Side-chain requirements of a minibinder against a Promicromonospora CdiI domain protein

The target is a CdiI immunity protein domain-containing protein from Promicromonospora, and the sequence used here may represent a single domain of it. The site spans strands, helices and loops, and is approached by a helical minibinder of 93 residues.

Target sequence: MTALIAFGSDRVQDDYVNSSWWFDFLERHVEPEAGELRRVLDENVSVIGVNFSTMTAEERTVVADWLADAIGADIAASLLTGQSLEHLTDLREKLVVVASREDQGS

Starting binder sequence: SDDDFEERRREEKRMIRKFFNELELIGRMIRFLAEHGDDDWEESVDFLRRHLRQIFESIERMDDPEVEELKRMIEELMEKLEEVMELFYRENN

Here is the predicted structure of the unmutated complex.
């Protein structure tokens, strides 16, 4: 089973990740404090995946930055869990592009 | 109270938005499954079916015009899942 990271951009290819890894990843990186960040994540990050095309520009930056940081932490801790380092590195790079808004042709 | 009603209304709107996003993702995942297959396709179909049912149960009692559209999308996705299941049964039997 896979989860889908849909970027909604011609410049960034969608990514399909192992759902077992995705479920564990979401559990490892729970935002602990109630607040705006947690609300944005709860609304836009799902066990099914992430759909960036339905987010505002601000939400895209917040979610992409959070995901990139969380994946970077997993890579640094060697918590790859069925995903290759190459795959996670590529996914993180896509998220950095979205967070910087370079996927929108600025 | 008015504050409680407004907070429940806002929560319902956030849930409805999230469900529209999830249904779009599920539609794309069904197409991916049909085009590329999956060694664990029965488990994949069962997972998507369960998630669709959970969404349906969550919206079933909501009083919002958008709920009817969500219900129709869920019904369409359930039909597509059955089509994919029939395809895989024929290919594996």
């Amino acid at each position: 089973m896979t989860a889908l990271i849909a970027f909604g951009s011609d410049r960034v290819q969608d990514d399909y990740v192992n759902s077992s890894w995705w479920f564990d990843f979401l559990e490892r990186h729970v935002e602990p404090e109630a607040g705006e960040l947690r609300r944005v994540l709860d609304e836009n990050v799902s066990v099914i995946g992430v759909n960036f095309s339905t987010m505002t520009a601000e939400e895209r930056t917040v979610v992409a930055d959070w995901l990139a940081d969380a994946i970077g932490a997993d890579i640094a801790a060697s918590l790859l869990t069925g995903q290759s380092l190459e795959h996670l590195t590529d996914l993180r790079e896509k998220l950095v592009v979205v967070a910087s808004r370079e996927d929108q042709g600025s | 109270s008015d504050d409680d009603f407004e907070e429940r209304r806002r929560e319902e709107k956030r849930m409805i938005r999230k469900f529209f996003n999830e249904l779009e993702l599920i539609g794309r995942m069904i197409r991916f499954l049909a085009e590329h297959g999956d060694d664990d396709w029965e488990e994949s179909v069962d997972f998507l079916r369960r998630h669709l049912r959970q969404i349906f149960e969550s919206i079933e009692r909501m009083d919002d015009p958008e709920v009817e559209e969500l219900k129709r999308m869920i019904e369409e996705l359930m039909e597509k899942l059955e089509e994919v299941m029939e395809l895989f049964y024929r290919e594996n039997n």

In the starting design, the binder's first helix runs from the acidic target residues E43 and E59, across L4 and the stretch from I48 to N51, to Y16. Its second helix meets target M1, F23 and I48. All structures and outcomes described here come from computational prediction, and no affinity has been measured. Each variant is built on the best design so far and compared with it, and only improvements are carried forward.

The R17L variant shows reduced predicted binding to the target. Binder R17, on the first helix, forms salt bridges with target E43 and E59 and a hydrogen bond to the backbone of T54. Leucine makes no lasting contact, probably because an uncharged hydrocarbon has little to offer this acidic patch.

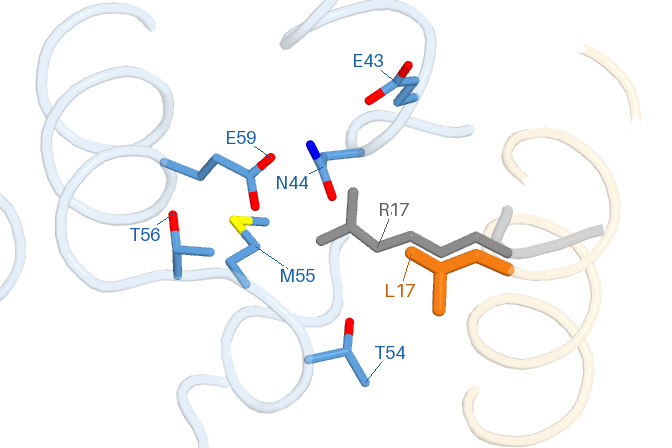
R17L is shown with the old side chain in gray, the new one in orange, and target residues, including E43, T54 and E59, in blue. Dashes in these pictures mark polar contacts in a single prediction; the text follows the consensus of the predictions, so the two can differ.

K18A, when placed in the starting design, unfavorably shifts modelled binding. This first-helix lysine lies against target E43 and donates a hydrogen bond to the backbone of D42. Alanine still touches E43 but cannot make that bond, and binder E22 loses its close fit with target S46; both losses may contribute.

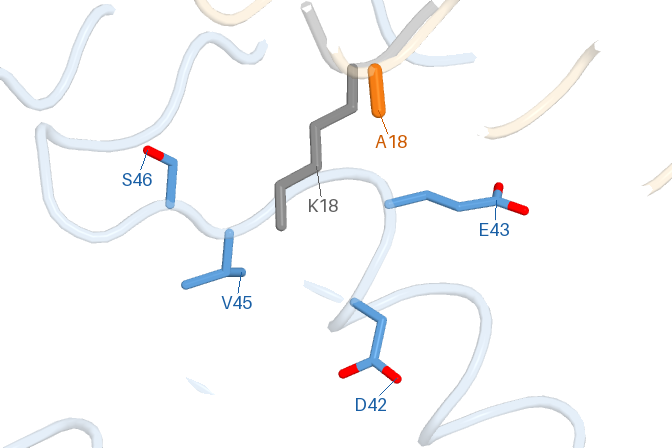
K18A is shown beside target D42, E43, V45 and S46.

Carrying F32M, the binder forms a predicted interaction that roughly matches that of the starting design. Phenylalanine and methionine both rest against target Y16 from the first helix, which suggests that this contact does not require an aromatic ring.

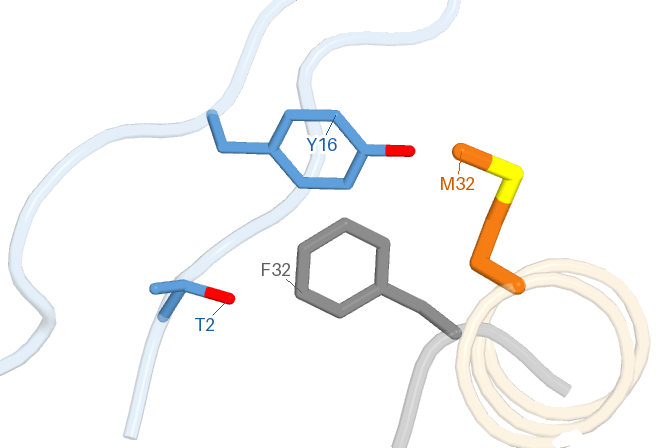
F32M is shown with target T2 and Y16.

The D38F variant shows essentially unchanged computed binding. The aspartate, in a binder loop, only grazes target M1. Phenylalanine settles against target T2, and binder D40 gains a hydrogen bond to the M1 backbone, but these peripheral additions bring no evident benefit.

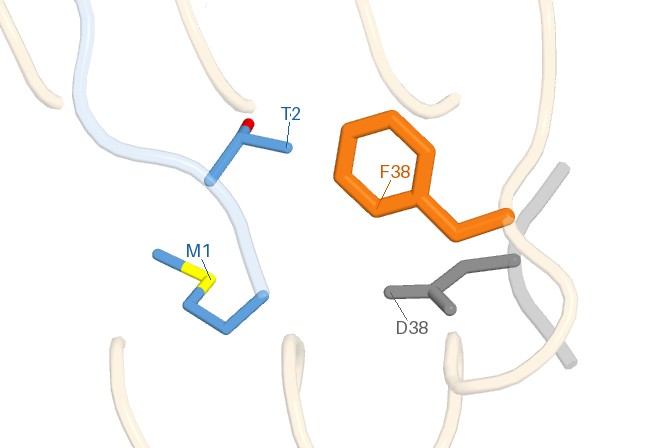
D38F is shown near target M1 and T2.

L25K shifts predicted binding very unfavorably. Binder L25 sits midway along the first helix, nestled among target L4, I48, G49, V50 and N51. With lysine, the binder cannot be placed reliably on the target, plausibly because burying a charge against this largely nonpolar surface is costly.

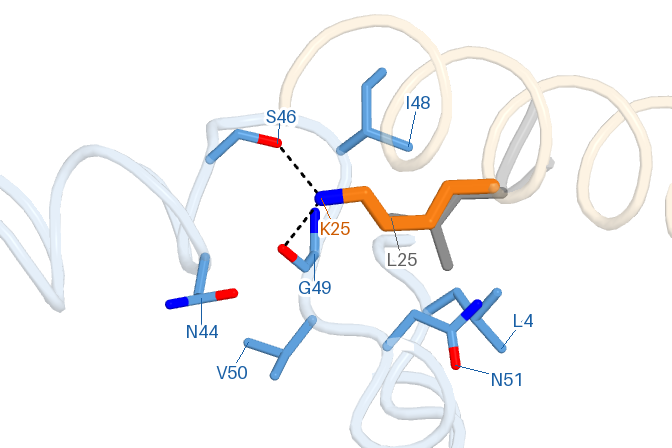
L25K is shown among target residues including L4, I48, V50 and N51.

Carrying R9K and N21S, the binder is predicted to interact more strongly than the starting design does. Both positions are on the first helix, but position 9 makes no persistent target contact with either side chain. Serine at 21 preserves the asparagine's hydrogen bond and close contact with target T54, and its backbone gains a hydrogen bond to target N51. Binder R14 also loses contact with the like-charged target R39. The smaller residue may let the helix seat better, although neither substitution is tested alone. Both are carried forward.

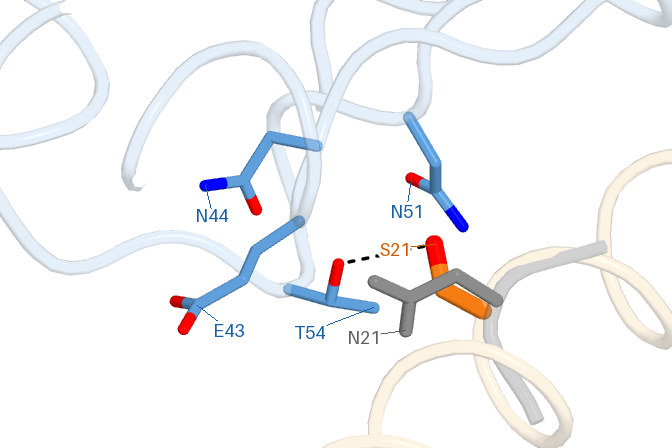
N21S is shown with target E43, N44, N51 and T54.

The L25R variant shows greatly reduced predicted binding. In place of leucine's fit against target L4 and I48 through N51, there is no dependable bound arrangement. As with lysine, a long, charged side chain appears ill suited to this position.

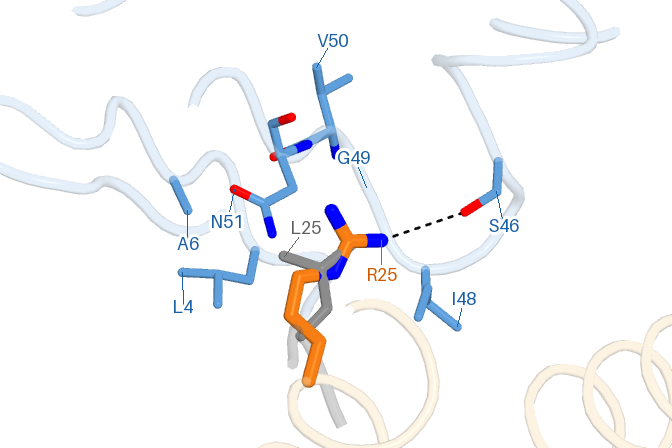
L25R is shown with target residues including L4, A6, I48 and V50.

R14H, when placed in the best design so far, leaves modelled binding about where it was. On the first helix, arginine's salt bridge to target E43 gives way to a histidine that lies against the same glutamate and hydrogen-bonds to it. A full positive charge therefore seems dispensable here.

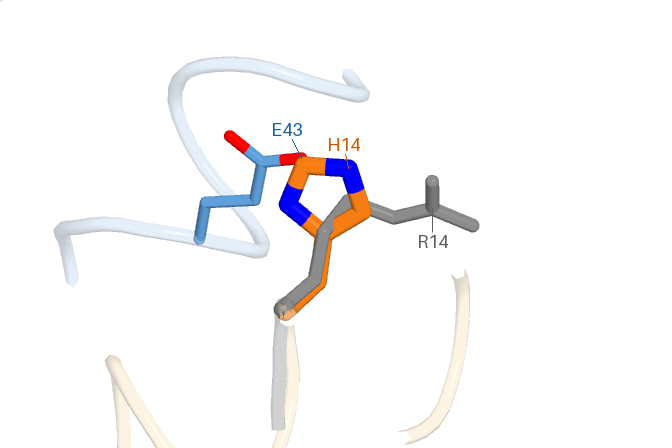
R14H is shown next to target E43.

Carrying R14K and S21Y, the binder forms a far weaker predicted interaction than the best design so far. Binder R14 previously paired with target E43, and S21 bonded to target N51 and T54, but the variant yields no trustworthy complex. Because lysine conserves the charge, crowding by the bulky tyrosine is the likelier cause, though the two effects cannot be separated.

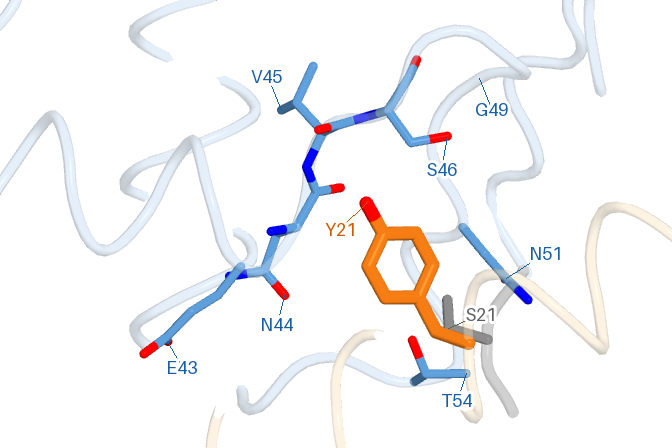
S21Y is shown with target residues including N44, N51 and T54.

The L25F variant shows sharply reduced computed binding. Phenylalanine is hydrophobic, like the leucine that fits between target L4 and I48 through N51, yet the binder again finds no reliable placement. Together with the lysine and arginine results, this suggests that size and shape matter here as well as polarity.

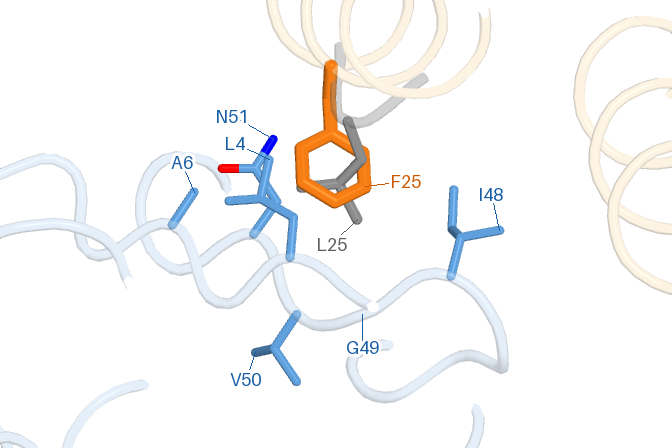
L25F is shown with target L4, A6 and I48 through N51.

E24R and F47M together shift predicted binding unfavorably. On the first helix, E24 hydrogen-bonds to target N51, whereas arginine only brushes N51 and T54. On the second, F47 contacts target M1, F23 and I48, whereas methionine retains only M1. Either the lost polar bond or the reduced hydrophobic coverage could be responsible.

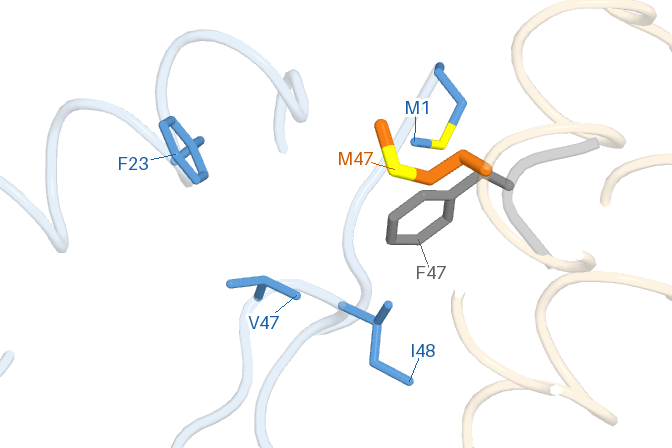
F47M is shown with target M1, F23, V47 and I48.

Carrying R17K, the binder forms a modelled interaction comparable to that of the best design so far. Arginine here hydrogen-bonds to target N44 and the T54 backbone and pairs with E59, while lysine makes only glancing contact with T54 and E59. Since lysine is tolerated and leucine is not, positive charge near the acidic patch may matter more than the exact bonds.

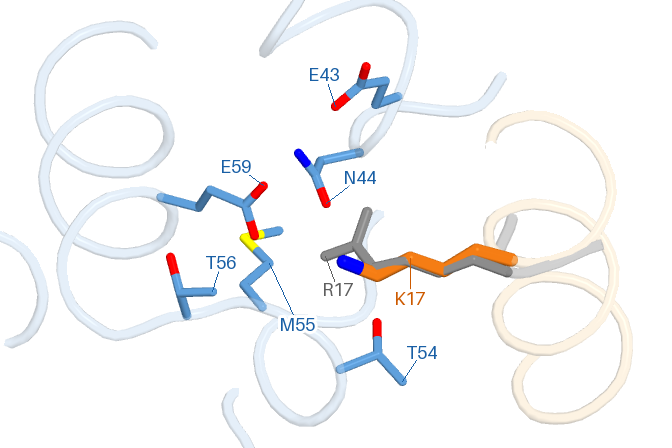
R17K is shown with target residues including N44, T54 and E59.

The F32H variant shows improved predicted binding and becomes the best design so far. Histidine lies against target Y16, as phenylalanine and methionine do, so the contacts do not explain the gain. A smaller, more polar ring may suit this edge of the interface.

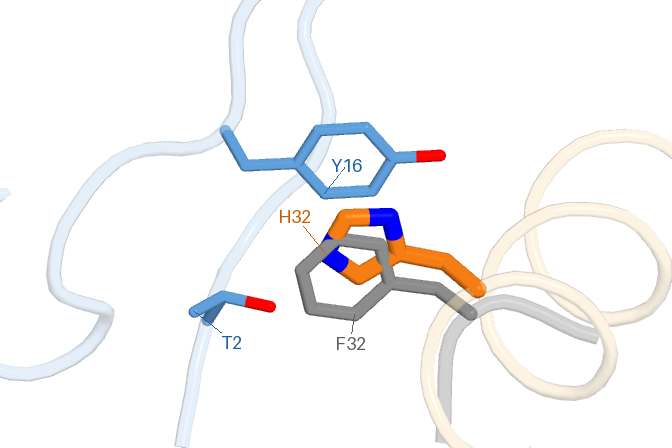
F32H is shown beside target T2 and Y16.

R14Q and S21D, when placed in this design, shift computed binding very unfavorably. Glutamine replaces the salt bridge to target E43 with a hydrogen bond, and binder K18 no longer rests against E43. Aspartate touches target N51 and T54 and still bonds to T54, but its backbone no longer bonds to N51. Both substitutions make the binder more negative near an acidic surface, a plausible penalty that cannot be assigned to either alone.

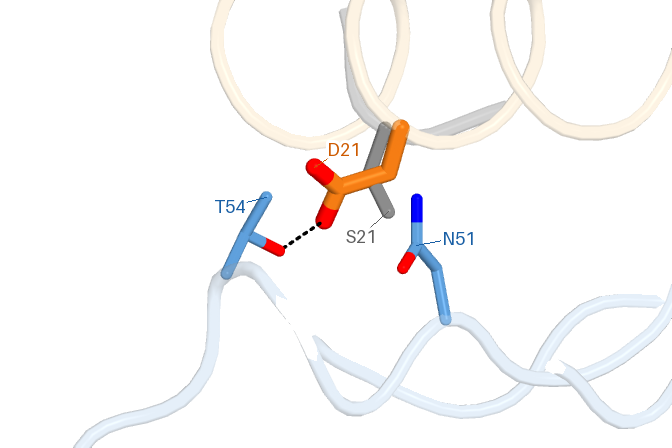
S21D is shown with target N51 and T54.

Carrying L48F, the binder is expected to interact about as strongly as the best design so far. Neither side chain at this second-helix position holds a contact with the target. Elsewhere, binder M29 gains contact with target A3 and S21 loses its backbone bond to target N51, with no clear net effect.

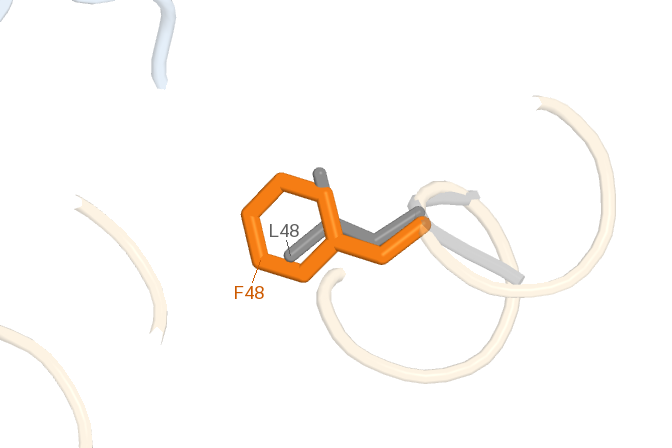
L48F is shown on the binder, with no target residue near enough to be drawn.

The M29L variant shows improved predicted binding, and the substitution is kept. Methionine at this first-helix position contacts only target L4, whereas leucine reaches T2, A3, L4 and Y16. Its branched, less flexible side chain probably fits the target's strands more closely, extending the hydrophobic contact one helical turn beyond binder L25.

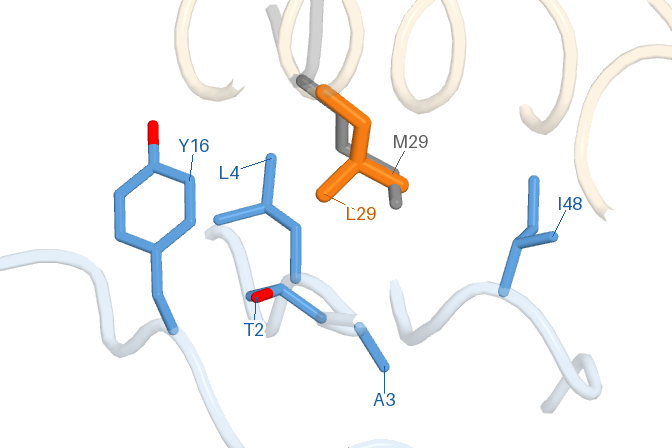
M29L is shown with target T2, A3, L4, Y16 and I48.

H51Q leaves modelled binding roughly where it was. Glutamine on the second helix lies against target I48 just as histidine does, so the ring appears unnecessary. Binder R14, E22 and F47 lose their close fit with target E43, S46 and I48, respectively, without an evident cost.

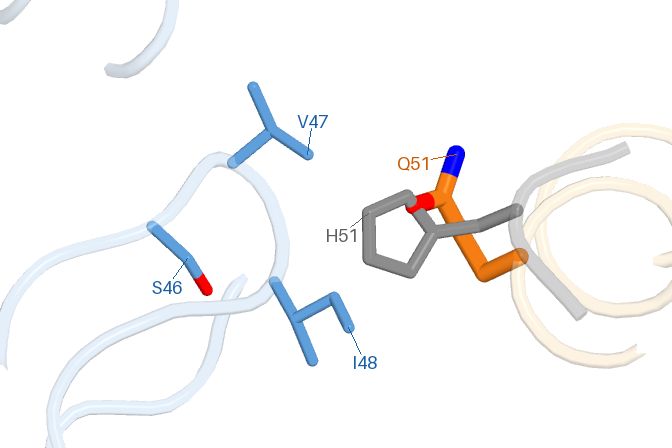
H51Q is shown with target S46, V47 and I48.

The best design overall carries R9K, N21S, M29L and F32H. Its predicted binding is far better than that of the starting design, and its interface is modelled with confidence.

Final binder sequence: SDDDFEERKREEKRMIRKFFSELELIGRLIRHLAEHGDDDWEESVDFLRRHLRQIFESIERMDDPEVEELKRMIEELMEKLEEVMELFYRENN

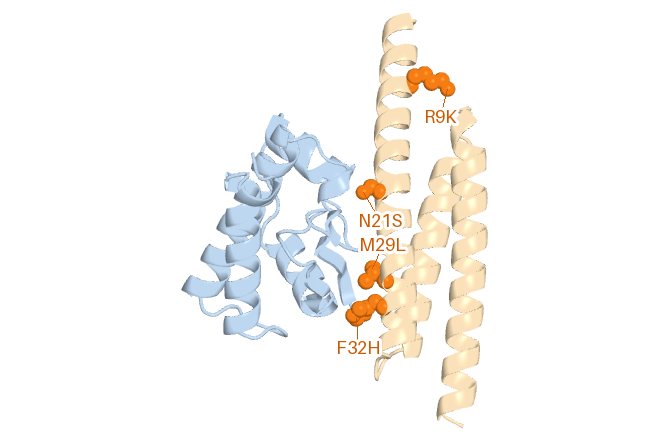
The final complex is shown with the target in pale blue, the binder in pale orange, and the side chains that differ from the start as orange spheres.

Against this target, the predictions favor a first helix with a compact aliphatic center: leucine at binder position 25, against target L4 and I48 through N51, and leucine at 29, against the neighboring strands. Histidine is the best of the residues tried at 32, opposite target Y16. Toward the acidic end of the site, they favor arginine or lysine at 17, lysine at 18, and a side chain at 14 that can bond to target E43. On the less direct evidence of paired substitutions, they also favor a small, neutral serine at 21, glutamate at 24 beside target N51, and phenylalanine at 47 over target M1, F23 and I48.

The changes to avoid, by the same predictions, are a positive charge or an aromatic ring at binder position 25, removal of the basic side chain at 17 or 18, and probably bulk or negative charge at 21. The substitutions tried at binder positions 38, 48 and 51 make little predicted difference.